# Reading a minibinder interface on a DUF2087 protein

The binder covers a largely helical surface of its target, a DUF2087 domain-containing protein from a Candidatus Saccharibacteria bacterium. Nonpolar side chains from the N-terminal helix and a neighbouring helix form the middle of this surface, while the surrounding loops offer backbone groups and charged residues.

Target sequence: MVDMLLRFVNSEGQLVQWPAKQSNQSLVLMYLAGKFERDRMYTEREVNEVLKQWHTYGDWATVRRALVDHGFLIRDRNGTNYQVPKPASEQ

Starting minibinder, 90 residues: EFFLSLFPGAFAKAKRNPFAFLSLFVLYLKKAKEEKPSKEYRRKVFSEFEKLFKAALKILKKENPKHYKLLKEFYEDAKRSHKREMERSQ

The predicted pose of the binder on its target:
Amino acid sequence: MVDMLLRFVNSEGQLVQWPAKQSNQSLVLMYLAGKFERDRMYTEREVNEVLKQWHTYGDWATVRRALVDHGFLIRDRNGTNYQVPKPASEQ
Amino acid sequence: EFFLSLFPGAFAKAKRNPFAFLSLFVLYLKKAKEEKPSKEYRRKVFSEFEKLFKAALKILKKENPKHYKLLKEFYEDAKRSHKREMERSQ
């Protein structure tokens, strides 16, 4: 697991490719989830800006969708805003 | 030395995002691979990361069992990798 994550992330901390295997996808998503702040609402553009900083291959839409699908980000029903999930006791 | 100075801030951030410290962990592992610091330094730094892993796991156990399981598995693998590195004769 650790060695696989290191293969997909360069020395700058950027994801260099989208993994083909789902178990590796979960690792890179967990890593990228740490780049977001919990107490902040993000527009789709702002999410893309974070992802553009932390990957090299220009397909942030795939990563953004996967972050939502795996529960690392929550997208509102209009698809306009994103946020890091909060503890159930807070929401 | 450098990484050790970053841990107080990393602990403060763990409550807000349990995954945030992983950026520091990945950076450390890549730099350690390049610079090959002493075993004493590597042991001390990993001990601090273990505290961060445990803090994050405590949060995730309550907040998200699926994320807890993923980070737990990653942490167990990180411990195995660290043990292998400490057992090398270099």

Binder helices 2 and 4 lie across target Val2, Leu5, Leu6, Met30 and Tyr31. Helices 1 and 3 approach the target loop around Arg38. Each mutant is built on the running best, initially this starting design, and compared with it. All structures and outcomes here are computed, so each verdict reflects a prediction rather than a laboratory measurement.

## 1. L22M, L29V, L70V, F74D

Together, L22M, L29V, L70V and F74D are predicted to impair binding severely. The first three swaps stay nonpolar and keep their target partners. Binder Phe74, in helix 4, nestles among target Met1, Val2, Leu5 and Met30. Aspartate reaches target Leu27 and hydrogen-bonds to the Val2 backbone, but abandons Leu5 and Met30. A charge in this greasy patch is the likeliest culprit, though the swap is not tested alone.

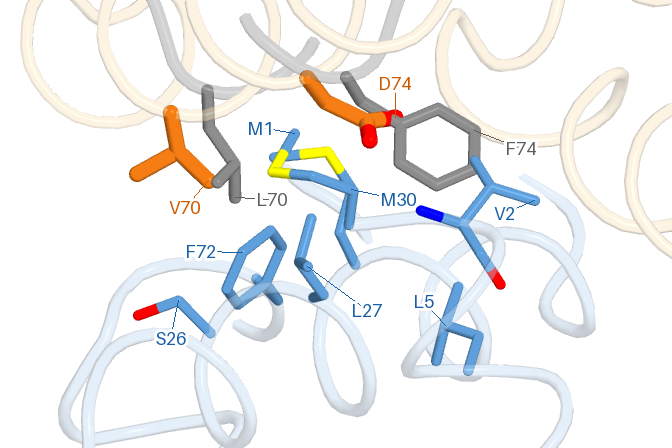
F74D and L70V near target Met1, Val2, Leu5 and Met30, with old side chains gray, new ones orange and target residues blue. Dashes in these pictures mark polar contacts in a single prediction; a bond that most other predictions lack is treated as absent in the text.

## 2. R16Y, L29F, E63I, A78F

The swaps R16Y, L29F, E63I and A78F leave predicted binding about the same, and none is kept. In helix 3, binder Ile63 still touches target Pro87 but cannot form glutamate's salt bridge to Arg38. Binder position 16 also loses its backbone hydrogen bond to that arginine. These polar links may be dispensable, or offset by a new contact between binder Phe25 and target Val2.

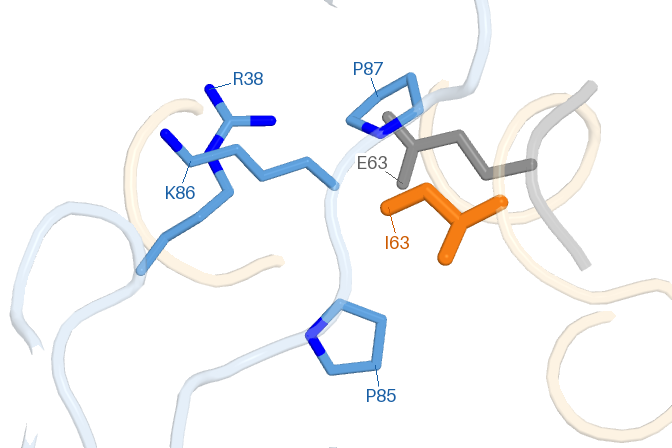
E63I beside target Arg38 and Pro87.

## 3. K30R, E73R

With K30R and E73R, binding is predicted to hold steady, so the start remains the running best. In helix 2, binder Arg30 adds a hydrogen bond to the target Asn10 backbone but gives up lysine's packing against Leu6 and Val9, plausibly an even trade. Binder position 73 touches target Met1 with either charge.

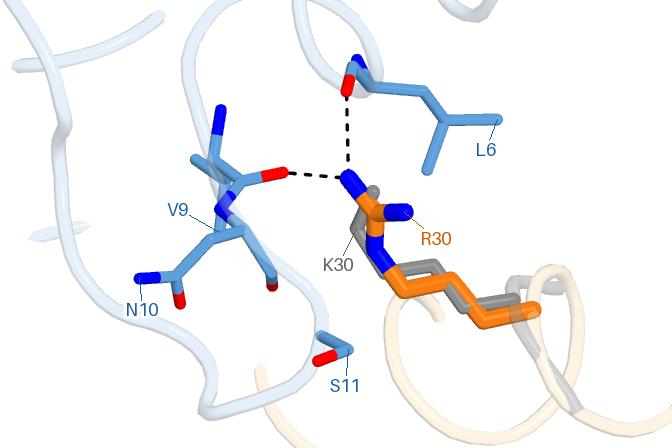
K30R among target Leu6, Val9, Asn10 and Ser11.

## 4. K13Y, L24P, H67K, K69R

Combining K13Y, L24P, H67K and K69R makes little difference to predicted binding, and the mutant is set aside. Only position 67, in binder helix 4, steadily contacts the target. Lysine, like histidine, can donate a hydrogen bond, and it preserves the link to the target His70 backbone. It also stays against target Phe72 while losing Gly71.

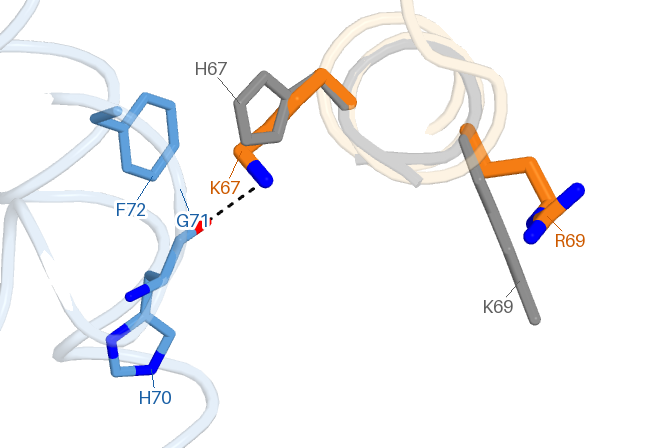
H67K and K69R with target His70, Gly71 and Phe72.

## 5. G9A, A20S, A55V, N64S

Predicted binding is essentially unchanged by G9A, A20S, A55V and N64S, which are not carried forward. Binder position 20 only grazes target Gly34, as either alanine or serine, and the other sites have no lasting target partner.

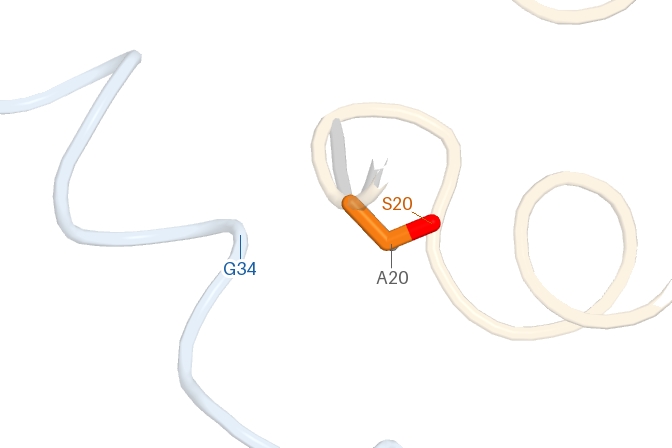
A20S next to target Gly34.

## 6. N17Y, A20S

The pair N17Y and A20S is predicted to improve binding and becomes the running best. Binder Asn17, in the loop before helix 2, hydrogen-bonds to the backbone of target Ala33 and Phe36. Tyrosine keeps the Ala33 bond and lays its ring against target Ala33, Arg38 and Val84, while binder Glu63 gains contact with target Ala88. The ring's broader surface probably explains the gain, since A20S already appeared in a neutral mutant.

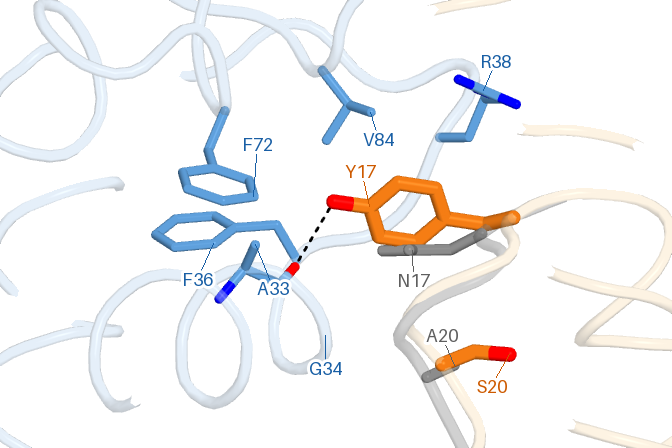
N17Y and A20S with target Ala33, Gly34, Phe36, Arg38 and Val84.

## 7. L70Q, A78P

L70Q and A78P, both in helix 4, are predicted to impair binding sharply. Binder Leu70 rests against target Ser26 and Met30, whereas polar glutamine only skims the surface. Binder Pro78 makes closer contact with target Val2, but proline lacks the backbone NH that sustains a helix. Lost packing, a strained helix or both could be responsible.

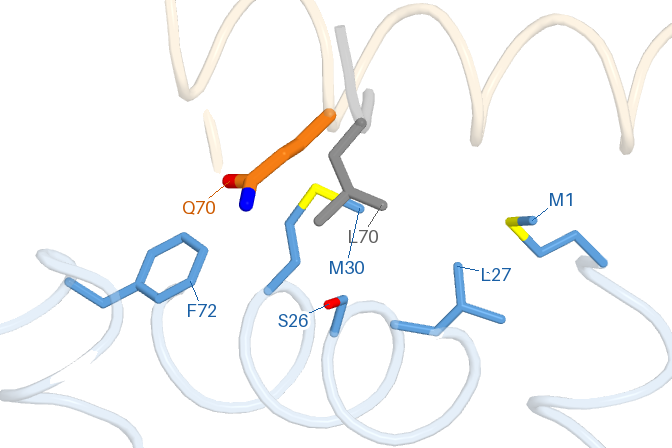
L70Q near target Ser26, Met30 and Phe72.

## 8. F2H, S23G

Introducing F2H and S23G is predicted to improve binding, and both join the running best. The contacts do not explain why. Binder position 2 has no stable target partner, and Gly23, in helix 2, gives up serine's hydrogen bond to target Lys35, only brushing that residue and Tyr31. A design can thus advance while losing a hydrogen bond.

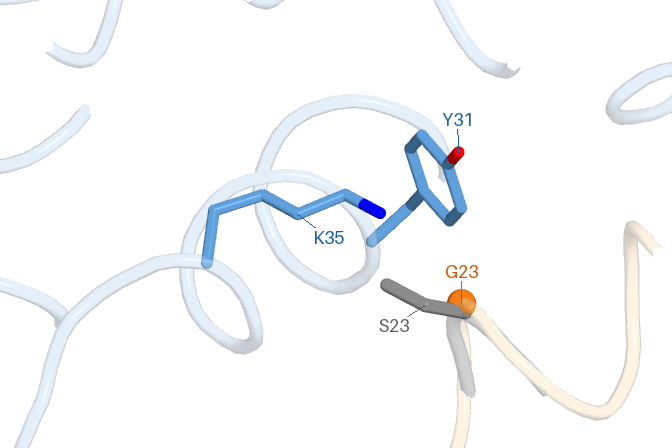
S23G beside target Tyr31 and Lys35.

## 9. R16Y, Y17V, L29R, E73G

The mutant carrying R16Y, Y17V, L29R and E73G is predicted to bind less well. Binder Val17 loses tyrosine's hydrogen bond and its packing against target Ala33, Arg38 and Val84. Binder Tyr16 drops the salt bridge that arginine now makes with target Asp39, and Gly73 hardly reaches target Met1. Losing the ring at 17 is a plausible cause, but several losses coincide.

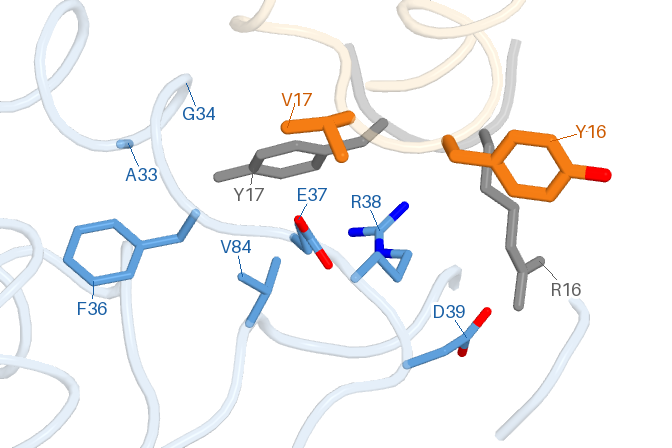
Y17V and R16Y with target Ala33, Arg38, Asp39 and Val84.

## 10. S20L, F74Y

S20L with F74Y is predicted to impair binding. Binder Tyr74 keeps all of phenylalanine's partners and adds target Leu27, while Leu20, in binder helix 2, still makes only glancing contact with target Gly34. Nothing in these contacts accounts for the decline, and either swap could be responsible.

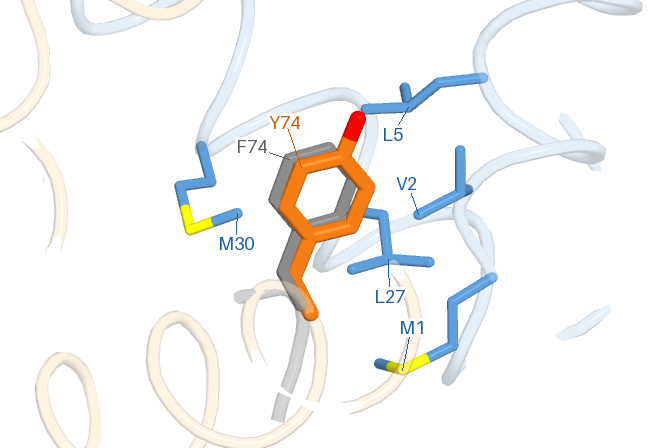
F74Y among target Met1, Val2, Leu5, Leu27 and Met30.

## 11. K13Y, Y17N, S20G, K66R

As a group, K13Y, Y17N, S20G and K66R are predicted to impair binding. Returning binder position 17 to asparagine restores the bond to the target Phe36 backbone but removes the ring's packing. A new contact between binder Arg66 and target His70 does not rescue the mutant. This again points to Tyr17, although glycine at 20 might also loosen binder helix 2.

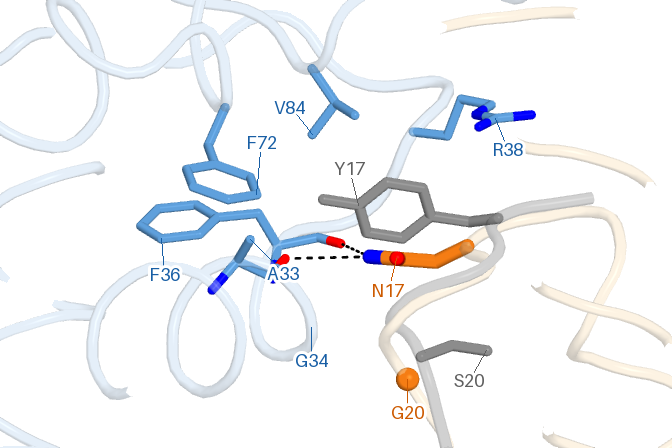
Y17N and S20G near target Ala33, Gly34, Phe36 and Val84.

## 12. Y17N, L22K, E63D, A78G

A large loss of binding is predicted for Y17N, L22K, E63D and A78G. Besides losing the ring at 17, the binder places charged Lys22 against target Met30 and Tyr31. A new hydrogen bond to the target Leu27 backbone may not repay the cost of stripping water from that lysine. The shorter binder Asp63 loses the salt bridge to target Arg38, and Gly78 may destabilize binder helix 4.

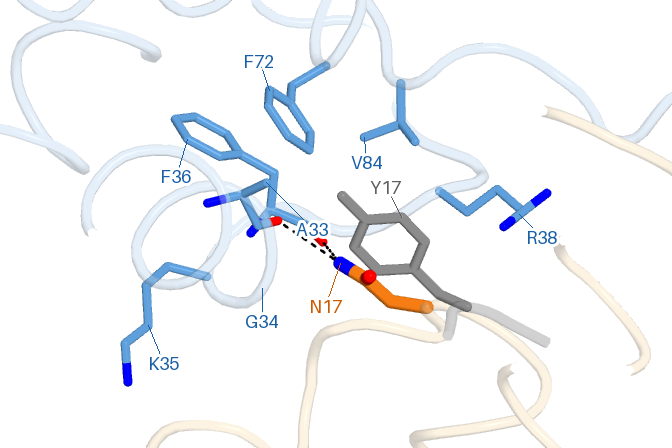
Y17N with target Ala33, Phe36, Arg38 and Val84.

## 13. K36R, A55I, F74Y, S81R

K36R, A55I, F74Y and S81R are predicted to improve binding, and all four enter the running best. In helix 4, binder Ser81 has no steady partner, but the longer arginine reaches target Val2 and Asp3, forming a salt bridge with the latter. Binder Tyr74 keeps phenylalanine's contacts, and positions 36 and 55 stay off the interface. Arg81 is therefore the likeliest contributor, although it is not isolated.

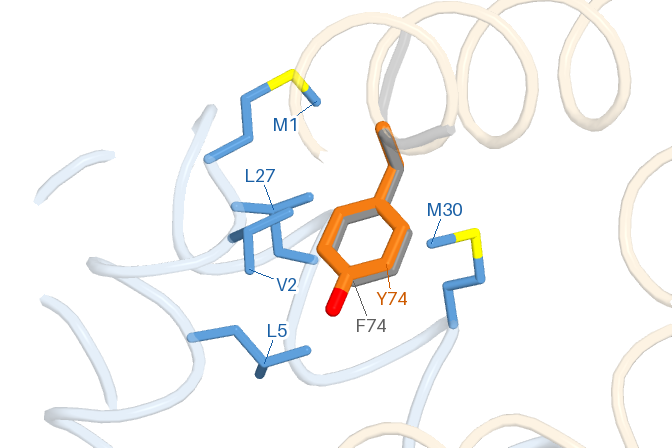
F74Y against target Met1, Val2, Leu5 and Met30.

## 14. P18L, L22I, V26I, D77E

The set P18L, L22I, V26I and D77E is predicted to impair binding greatly. In helix 2, binder Ile22 keeps its partners, while Ile26 trades target Val9 for Leu6. Binder Glu77 retains hydrogen bonds to the backbone of target Met1 and Val2 but loses the snug fit against them. The unchanged binder Tyr17 also loses its hold on target Ala33, suggesting that the adjacent proline may help shape the binder's loop.

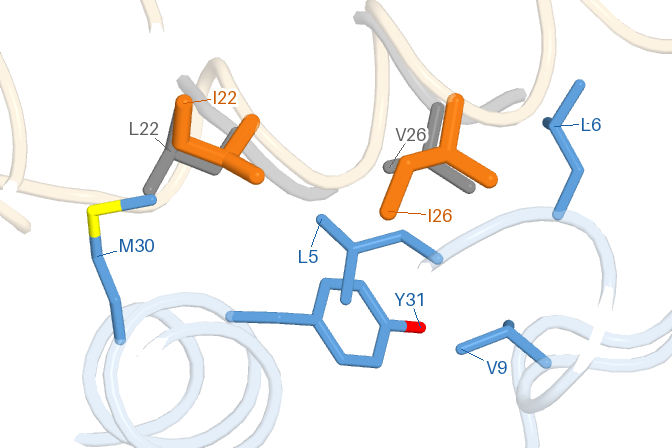
V26I and L22I facing target Leu5, Leu6, Val9, Met30 and Tyr31.

## 15. S20L, R81H

Making S20L and R81H is predicted to impair binding. Binder His81, shorter than arginine and mostly uncharged, still touches target Val2 but loses Asp3 and the salt bridge. That fits a useful role for arginine. However, S20L also appears in unfavorable mutant 10, so it may share the blame despite its faint contacts.

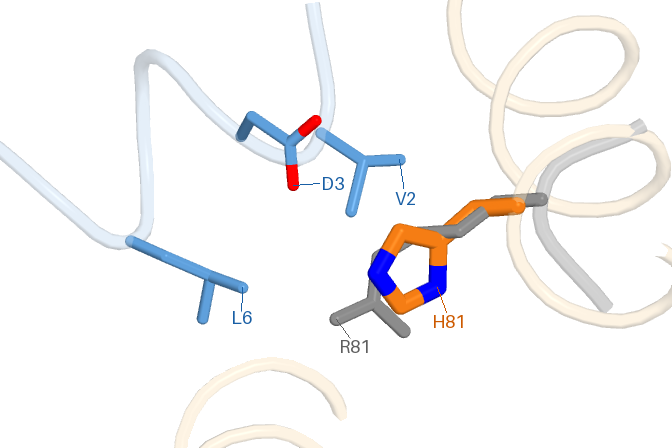
R81H beside target Val2, Asp3 and Leu6.

## 16. R16I, F19L

R16I and F19L have no appreciable effect on predicted binding, and the running best stands. Binder Ile16 keeps its backbone hydrogen bond to target Arg38 but loses salt bridges to Asp39 and Glu90, which may be worth little at the wet rim of the interface. In helix 2, binder Leu19 lets go of target Ala33 yet still covers Met30 and Phe72.

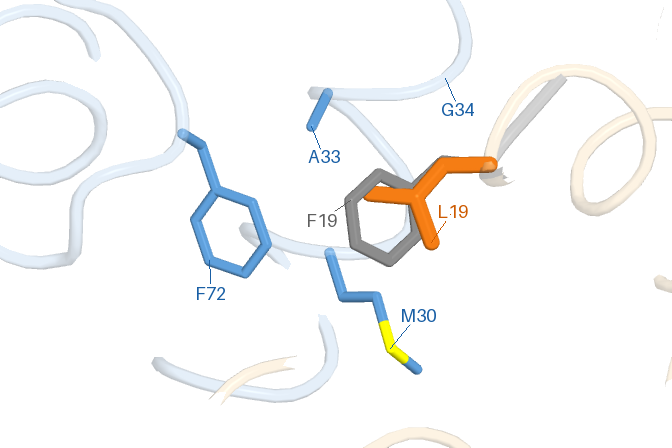
F19L near target Met30, Ala33 and Phe72.

## What this target wants from a binder

The overall best is mutant 13, which carries F2H, N17Y, A20S, S23G, K36R, A55I, F74Y and S81R. It is predicted to bind far better than the start, and its interface is modelled with confidence.

Final sequence: EHFLSLFPGAFAKAKRYPFSFLGLFVLYLKKAKEERPSKEYRRKVFSEFEKLFKIALKILKKENPKHYKLLKEYYEDAKRRHKREMERSQ

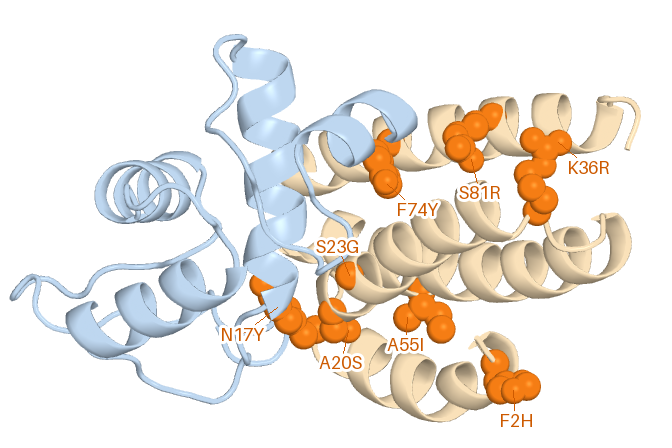
The final complex, with the target pale blue, the binder pale orange and side chains that differ from the start as orange spheres.

The predictions favor a nonpolar centre, with binder Phe19, Leu22, Val26, Leu70, Leu71 and an aromatic ring at 74 covering the patch around target Leu5, Met30 and Tyr31. Leucine appears acceptable at 19, and tyrosine has no demonstrated advantage over phenylalanine at 74.

Around that centre, they favor binder Tyr17 against target Ala33, Arg38 and Val84, and a long, positive side chain at 81 within reach of target Asp3. Binder Lys30, His67 and Asp77 hydrogen-bond to the target backbone, with arginine tolerated at 30 and lysine at 67. Salt bridges from binder positions 16 and 63 appear more expendable.

The predictions disfavor designs with charged or strongly polar residues at binder positions 22, 70 or 74, leucine at 20, or proline or glycine at 78. Conservative swaps at 22, 26 and 77 also fare badly alongside the loss of binder Pro18. Because every mutant combines swaps, these preferences for individual positions remain inferences.